# Replacements in a nanobody directed at a thiamine pyrophosphate-binding domain

The target was a protein from Pseudomonadota that contains the N-terminal TPP-binding domain of a thiamine pyrophosphate (TPP) enzyme.

Target sequence: MDVHDMIHDRLRETGVTLAATLPDDWVAPLIGRIDRDPEMRHVPVAREAEAIAVCSGAFFGGVRSVAVMGATGLLTCMGELATLNLRHQIPVFIVASRRGSIDDHRVYQEVQGRRTFAVLDAYDFPYHVVERTEDLGCIPDAYEACRLQKRPFVLFLARKLVKGAAA

The site was a mainly helical surface, bordered by strands and loops, where acidic side chains lay among nonpolar ones. The binder was a 119-residue nanobody (VHH), numbered here sequentially rather than by an antibody scheme.

Starting nanobody sequence: QVQLQESGGGLVQSGGSLRLSCAASRNSPNIRMRGWYRQAPGNQRELVASIFKFFQNLYVDSVKGRFTISRDIAENTVYLQMNSLNPEDTAVYYCKGGNWSSPGYGAYWGKGTQVTVSS

Structure prediction before any mutation:
């Protein structure tokens, strides 16, 4: 089973029925599976802040949702996450590609990756990095933790998980 | 047919300790124990503590440092150690479990166990 099938299955098991997405080459196969799923409403957006807004609105509508984006795009919507989600205790579950790990062979991406976690720590945003397929069972728990903490939660997908380095 | 059974409640003096436990019935091997909630008369049910495999346990502020949640994975049992109890902890305590193999992430509740803290 492909890792993107496994991630999609875990989102379905979590009860997610709406996904707001932005393009990212690490998660493009996951987005494709979401788009084909007749039980999941796919909302492609032009800006990361729009994904946050769509998922925040879904929360008020009682709909379980996920925002899917790249880690660089995540940094572009920190203002919205702080002023909408953190301040008003609105949970939003974010699945993001993790760029800038030491196994990401680009210097610019390495600097960005280290600073991403520092920024999340500064806002007290919880996050978790999934590195192995056997740990994908954490997705339903991560969603529950997001709901209980009433703030953004970011689940990062490591390069070796989504690019097949372990395959 | 999923049944969660709490035990360990009772009457205790202020400053005392109790240990609650909760297990799923033998017919529910896929139910994962999630945590503890409580409900005092006239109030809404509130989170007390949640336990996770991959994340830090969560506690409501009023019990931090006094209560500890733990889990026996082999026995599929969740525990709540309650120390330094005060009368404001008086409530019916409920355990919560979940079933990850069903769409929509099912939630299951125990029947509750009374904890009463006398001053």
């Amino acid at each position: 089973m492909d890792v993107h099938d496994m991630i999609h299955d875990r989102l379905r098991e979590t009860g997610v029925t709406l996904a707001a997405t932005l393009p990212d080459d690490w998660v493009a196969p996951l987005i494709g599976r979401i788009d084909r799923d007749p039980e999941m409403r796919h909302v492609p957006v032009a800006r990361e802040a729009e994904a946050i807004a769509v998922c925040s609105g879904a929360f008020f509508g009682g709909v379980r949702s996920v925002a899917v984006m790249g880690a660089t795009g995540l940094l572009t919507c920190m203002g919205e996450l702080a002023t909408l989600n953190l301040r008003h205790q609105i949970p939003v579950f974010i699945v993001a590609s993790r760029r800038g790990s030491i196994d990401d062979h680009r210097v610019y991406q390495e600097v960005q990756g280290r600073r991403t976690f520092a920024v999340l720590d500064a806002y007290d945003f919880p996050y978790h990095v999934v590195e192995r397929t056997e740990d994908l069972g954490c997705i339903p728990d991560a969603y529950e933790a997001c709901r209980l903490q009433k703030r953004p939660f970011v689940l990062f997908l490591a390069r070796k998980l989504v690019k097949g380095a372990a395959a | 047919q999923v049944q969660l059974q709490e035990s360990g409640g009772g009457l205790v003096q202020s400053g005392g300790s109790l240990r609650l436990s909760c297990a799923a019935s033998r017919n529910s091997p896929n139910i994962r124990m999630r945590g503890w909630y409580r409900q005092a008369p006239g109030n809404q049910r509130e989170l007390v503590a949640s336990i996770f495999k991959f994340f830090q346990n969560l506690y409501v502020d009023s019990v931090k440092g006094r209560f500890t949640i733990s889990r026996d994975i082999a026995e599929n049992t969740v525990y709540l150690q309650m120390n330094s109890l005060n009368p404001e902890d008086t409530a019916v305590y409920y355990c919560k479990g979940g079933n990850w193999s069903s769409p929509g992430y099912g939630a299951y509740w125990g029947k509750g166990t009374q904890v009463t803290v006398s001053s």

In the starting model, the nanobody's CDR2 loop placed Phe52 against target Asp141 and Ala145, Phe54 against Asp135 and Cys138, Phe55 against His128, Asp141, Ala142 and Phe153, and Leu58 against Leu148 and Gln149. Binder Arg34 (CDR1) and Lys96 (CDR3) formed salt bridges with target Asp141 and Glu144, respectively. Also in CDR3, Trp100 met target Pro140 and Asp141, and Tyr105 met Thr14.

All structures were predicted, and each effect came from comparing computed interfaces, not from measurement. Each variant was built on and compared with the parent sequence, the best design up to that point.

## Tyr105Asn

Predicted binding was improved by Tyr105Asn. The CDR3 tyrosine had rested against target Thr14, whereas asparagine made no lasting contact with the target. The ring therefore seemed dispensable, although the contacts did not explain the gain. This variant became the parent sequence.

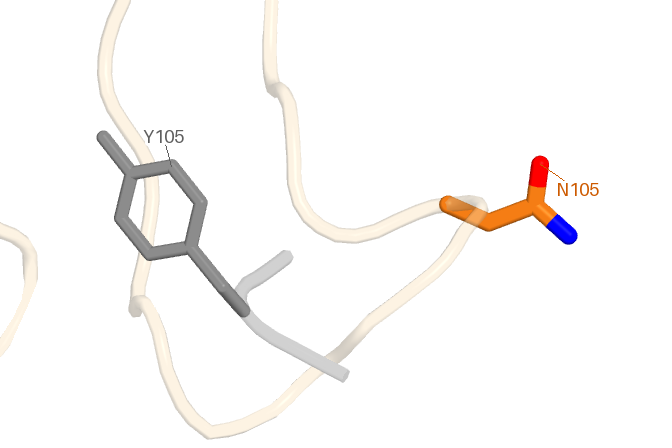
Tyr105Asn, with the old binder laid onto the new pose, the old side chain gray and the new one orange; target residues, blue in close-ups, are here too distant to be drawn. Throughout, dashed lines are the polar contacts of just the one model drawn; only those that persist from model to model count as bonds in the text.

## Leu58Gln and Ser101Thr

The variant combining Leu58Gln and Ser101Thr was predicted to bind far more weakly, and it could not be placed reliably on the target. Binder Leu58 had lain against target Leu148 and Gln149, while Ser101 in CDR3 only grazed target Glu13. Loss of a hydrophobic contact at position 58 was a plausible cause, but the replacements were not tested separately. Neither was kept.

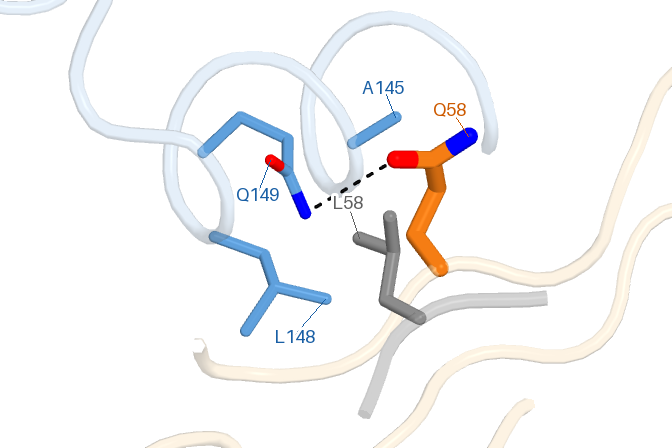
Leu58Gln beside target Ala145, Leu148 and Gln149.

## Phe54Tyr and Asn105Asp

Together, Phe54Tyr and Asn105Asp were predicted to strengthen binding. Tyrosine added a hydroxyl while preserving the ring's contacts with target Asp135 and Cys138. Aspartate at binder position 105, like asparagine, did not engage the target consistently. These unchanged contacts offered no explanation, and neither replacement could be credited alone. Both were carried forward.

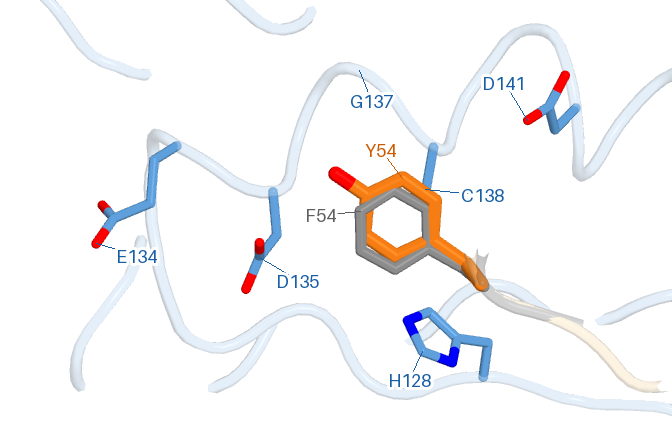
Phe54Tyr with target His128, Glu134, Asp135, Gly137, Cys138 and Asp141.

## Phe55Ile

With Phe55Ile, predicted binding was stronger. Isoleucine retained the contacts with target His128, Asp141 and Phe153 and exchanged Ala142 for Cys138. Nearby, binder Lys53 and Tyr54 gained backbone hydrogen bonds to target Asp141, and Tyr54 also reached Gly137. The smaller, branched side chain may have let CDR2 settle closer while keeping this patch nonpolar. Ile55 joined the parent sequence.

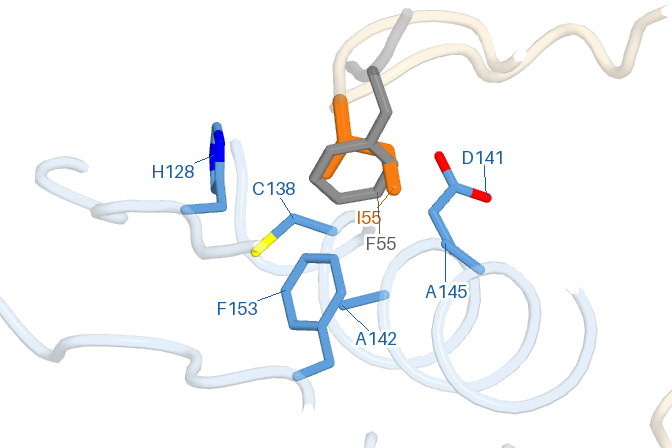
Phe55Ile among target His128, Cys138, Asp141, Ala142, Ala145 and Phe153.

## Tyr54Ser

Tyr54Ser greatly reduced predicted binding. Tyrosine had covered target Asp135, Gly137, Cys138 and Asp141, but serine only brushed His128, Cys138 and Asp141 and lacked the backbone hydrogen bond. Binder Ile55 also lost target Cys138 and Phe153, although framework Leu47 gained a contact with target Leu148. The ring probably both supplied contact surface and helped to seat its neighbour. Tyr54 was retained.

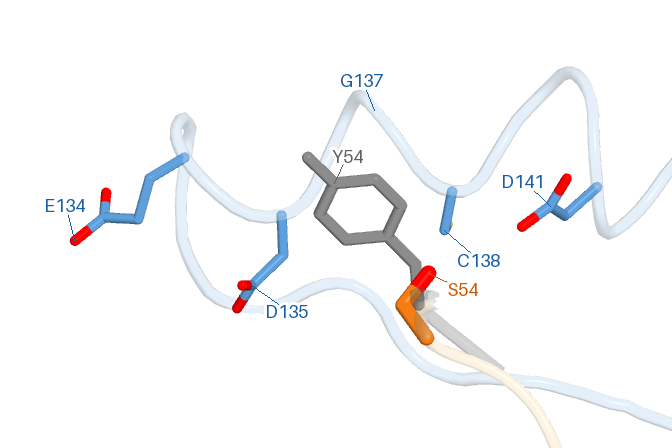
Tyr54Ser beside target Glu134, Asp135, Gly137, Cys138 and Asp141.

## Pro103Leu

Predicted binding was essentially unchanged by Pro103Leu. This CDR3 position traded a glancing contact with target Arg64 for an equally faint one with Arg147, and binder Trp100 came to rest against target Thr14. The position appeared too peripheral for a larger hydrophobic side chain to matter, and the replacement was not adopted.

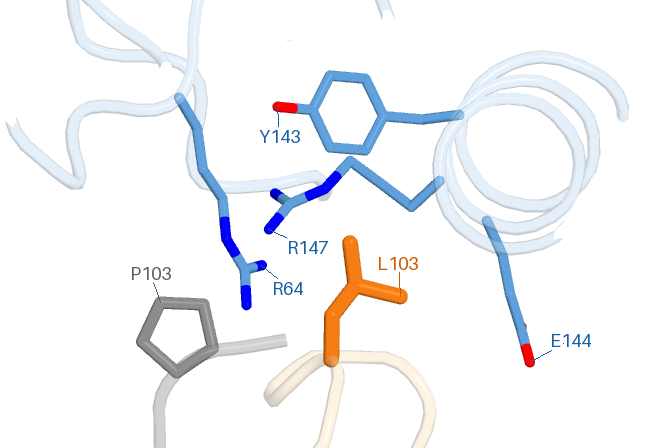
Pro103Leu near target Arg64, Tyr143, Glu144 and Arg147, with the old binder laid onto the new pose.

## Phe52Tyr

The Phe52Tyr replacement was predicted to be harmful. Either ring lay against target Asp141, Glu144 and Ala145, but in the variant binder Leu58 lost its contact with Ala145. The added hydroxyl may have been awkward to accommodate against the helix, disturbing the adjacent packing. The parent sequence kept Phe52.

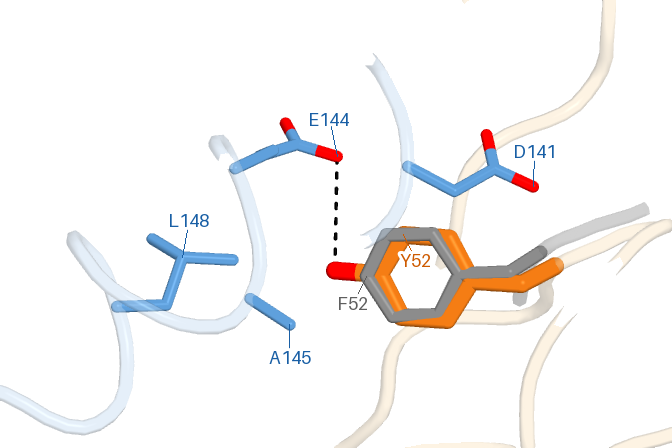
Phe52Tyr with target Asp141, Glu144, Ala145 and Leu148.

## Ser102Gly

Ser102Gly left predicted binding about the same. The CDR3 serine had no regular partner on the target, and glycine only skimmed target Thr14, Gly15 and Arg64. This suggested that the serine hydroxyl contributed little. The parent sequence stayed as it was.

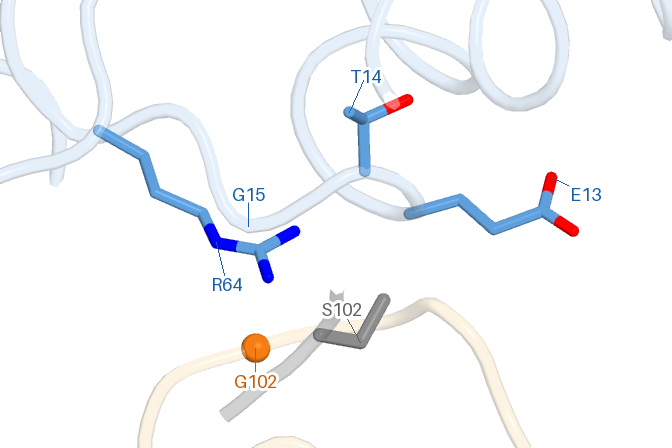
Ser102Gly near target Glu13, Thr14, Gly15 and Arg64.

## Tyr54Gly

Predicted binding was much weaker with Tyr54Gly. The tyrosine's contacts with target Asp135, Gly137, Cys138 and Asp141 disappeared, along with its backbone hydrogen bond, leaving only a light touch on His128. The nanobody shifted, and its Arg34 gained a salt bridge with target Asp141. As with serine, removing the ring seemed to deprive CDR2 of an anchor. The variant was set aside.

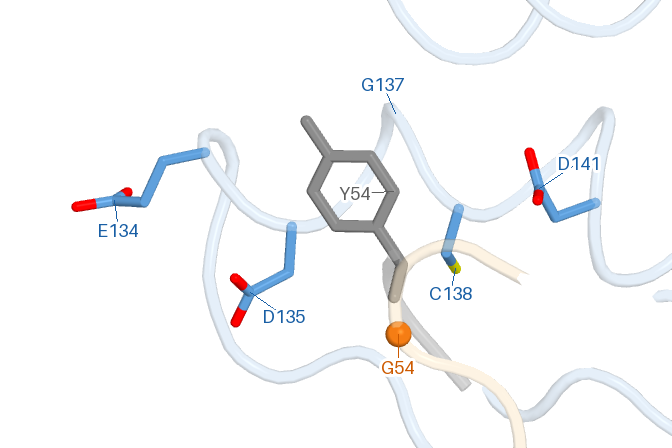
Tyr54Gly beside target Glu134, Asp135, Gly137, Cys138 and Asp141.

## Tyr54Glu and Ile55Arg

Pairing Tyr54Glu with Ile55Arg was predicted to weaken binding severely, and no dependable binding arrangement emerged. In the parent's geometry, glutamate would face the like charges of target Asp135 and Asp141. Arginine would bring a long, charged side chain to the patch around target Cys138 and Phe153. Either could have been responsible, and both were dropped.

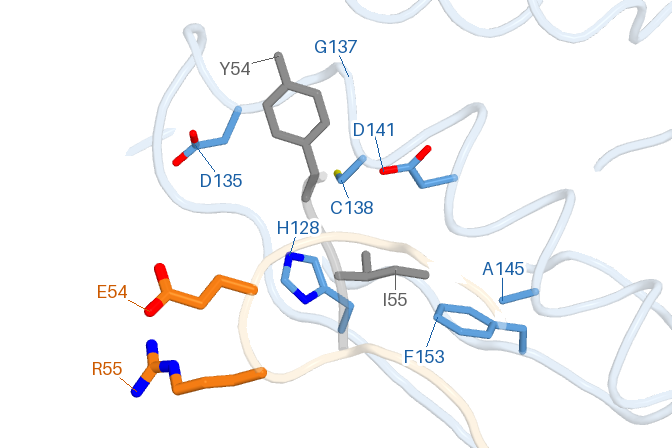
Tyr54Glu and Ile55Arg laid onto the earlier design's pose, with target residues including His128, Asp135, Cys138, Asp141 and Phe153.

## Ile55Gln

The Ile55Gln variant was predicted to bind much more weakly. Isoleucine had fitted among target His128, Cys138, Asp141 and Phe153, whereas the variant's placement was too uncertain to assign contacts. Since phenylalanine and isoleucine were both accommodated here, the likely problem was burying a polar amide against a largely nonpolar patch. Ile55 remained in place.

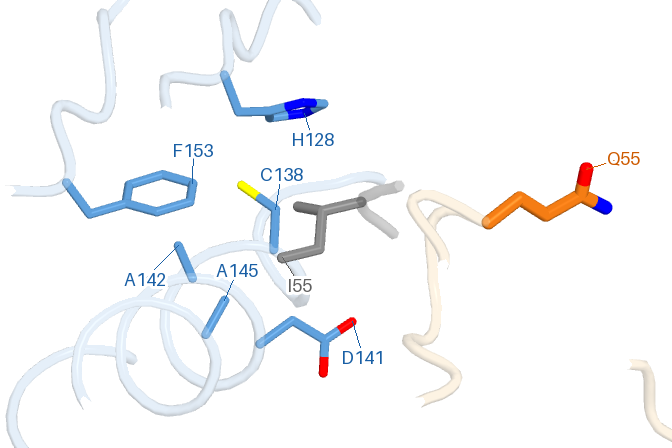
Ile55Gln laid onto the earlier design's pose, with target His128, Cys138, Asp141, Ala142, Ala145 and Phe153.

## Ser102Leu

Ser102Leu was predicted to be harmless but brought no clear benefit. Neither side chain maintained contact with the target. Together with the glycine variant, this suggested that size and polarity mattered little at binder position 102. Serine was kept.

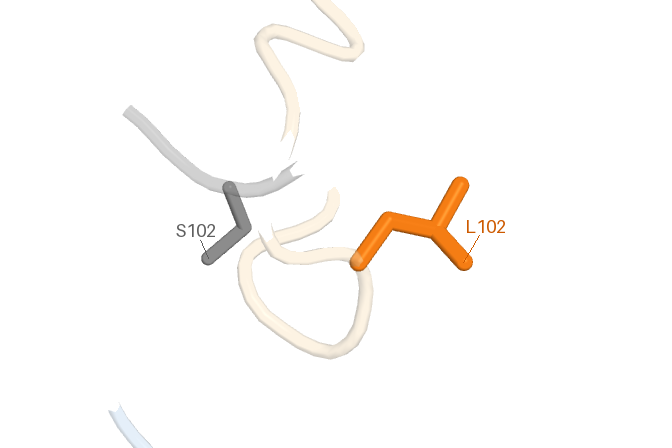
Ser102Leu, with the old binder laid onto the new pose and no target residue near enough to be drawn.

## Trp100Phe

After Trp100Phe, predicted binding was about level with that of the parent sequence. Binder Trp100 had by this stage no persistent target contact, while phenylalanine leaned against target Glu144. A ring beside a charged side chain may have offered little hydrophobic burial. The replacement was not carried forward.

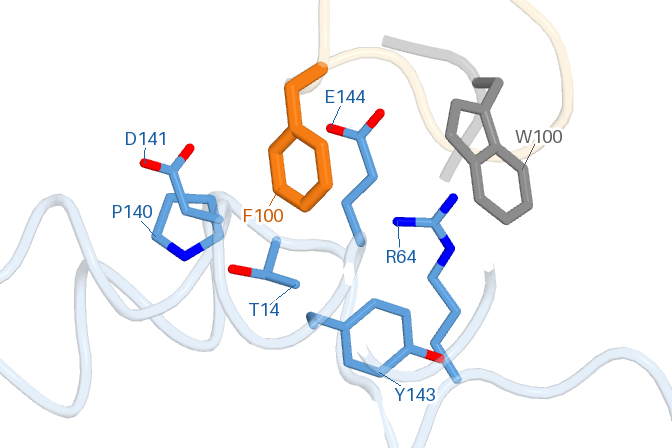
Trp100Phe near target Thr14, Arg64, Pro140, Asp141, Tyr143 and Glu144, with the old binder laid onto the new pose.

## Leu58Ile and Pro103Gln

Leu58Ile with Pro103Gln made no appreciable difference to predicted binding. Isoleucine kept the contacts with target Ala145 and Gln149 but lost Leu148, and glutamine gave up proline's faint contact with target Arg64. Binder Trp100 meanwhile gained contacts with target Arg64 and Tyr143. Another aliphatic residue thus seemed acceptable at position 58, although offsetting effects could not be excluded. Neither replacement was adopted.

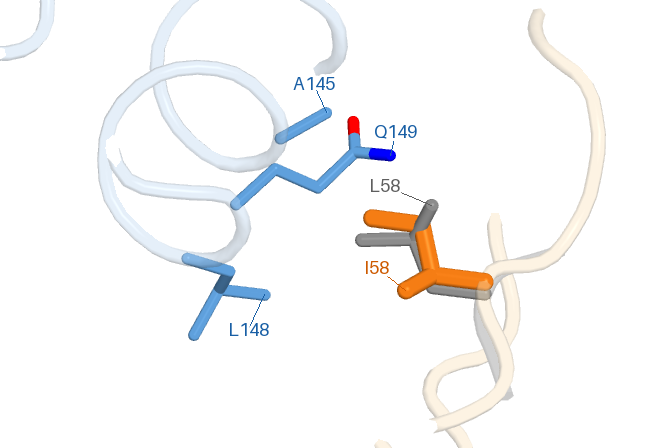
Leu58Ile beside target Ala145, Leu148 and Gln149.

## Trp100Phe and Ser101Tyr

The combination of Trp100Phe and Ser101Tyr was predicted to bind about as tightly as the parent sequence. Neither original residue had held a stable contact, whereas Phe100 met target Glu13 and Tyr101 met target Pro140 and Glu144. Extra CDR3 contacts again appeared to add little, and the parent sequence was retained.

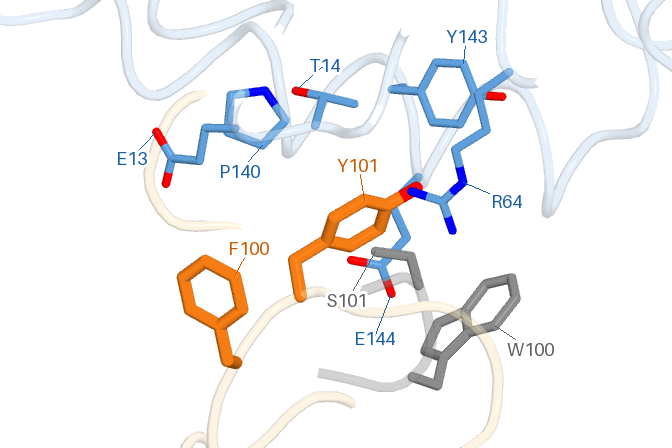
Trp100Phe and Ser101Tyr near target residues including Glu13, Pro140 and Glu144, with the old binder laid onto the new pose.

## The resulting design

The best design was the variant obtained at the Phe55Ile step, which differed from the start by Phe54Tyr, Phe55Ile and Tyr105Asp. Its predicted binding was far stronger than that of the starting nanobody, and its interface was modelled with moderate confidence.

Final nanobody sequence: QVQLQESGGGLVQSGGSLRLSCAASRNSPNIRMRGWYRQAPGNQRELVASIFKYIQNLYVDSVKGRFTISRDIAENTVYLQMNSLNPEDTAVYYCKGGNWSSPGDGAYWGKGTQVTVSS

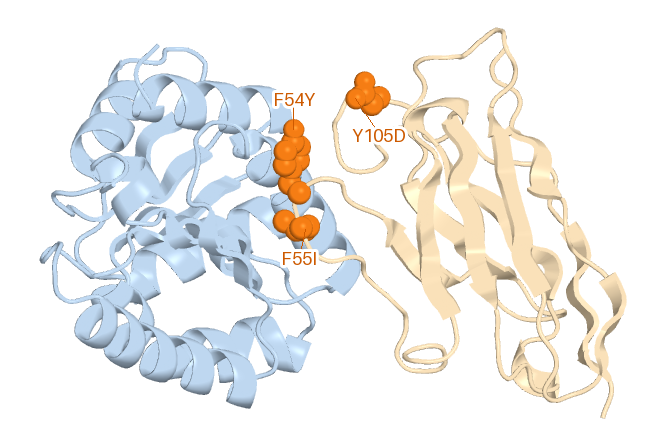
The whole final complex, with the target pale blue, the binder pale orange and the side chains that differ from the start as orange spheres.

## What the predictions favored

CDR2 carried most of the modelled interface, supported by a salt bridge from binder Arg34 to target Glu144. The predictions favored an aromatic ring at binder position 54, lying over target Asp135, Gly137 and Cys138, and a compact hydrophobic residue at 55, against target His128, Cys138 and Phe153. In this arrangement, binder residues 53 and 54 made backbone hydrogen bonds to target Asp141. Phenylalanine was preferred at binder position 52. An aliphatic side chain appeared to suit 58, beside target Ala145, Leu148 and Gln149, though that evidence came only from paired replacements.

The predictions argued against small residues at 54, a polar amide at 55 and an added hydroxyl at 52. They also disfavored the charged Glu54 and Arg55 pair and, less certainly, glutamine at 58. In CDR3, a small polar residue was preferred to tyrosine at 105, while added hydrophobic surface at 101 to 103 brought no predicted gain.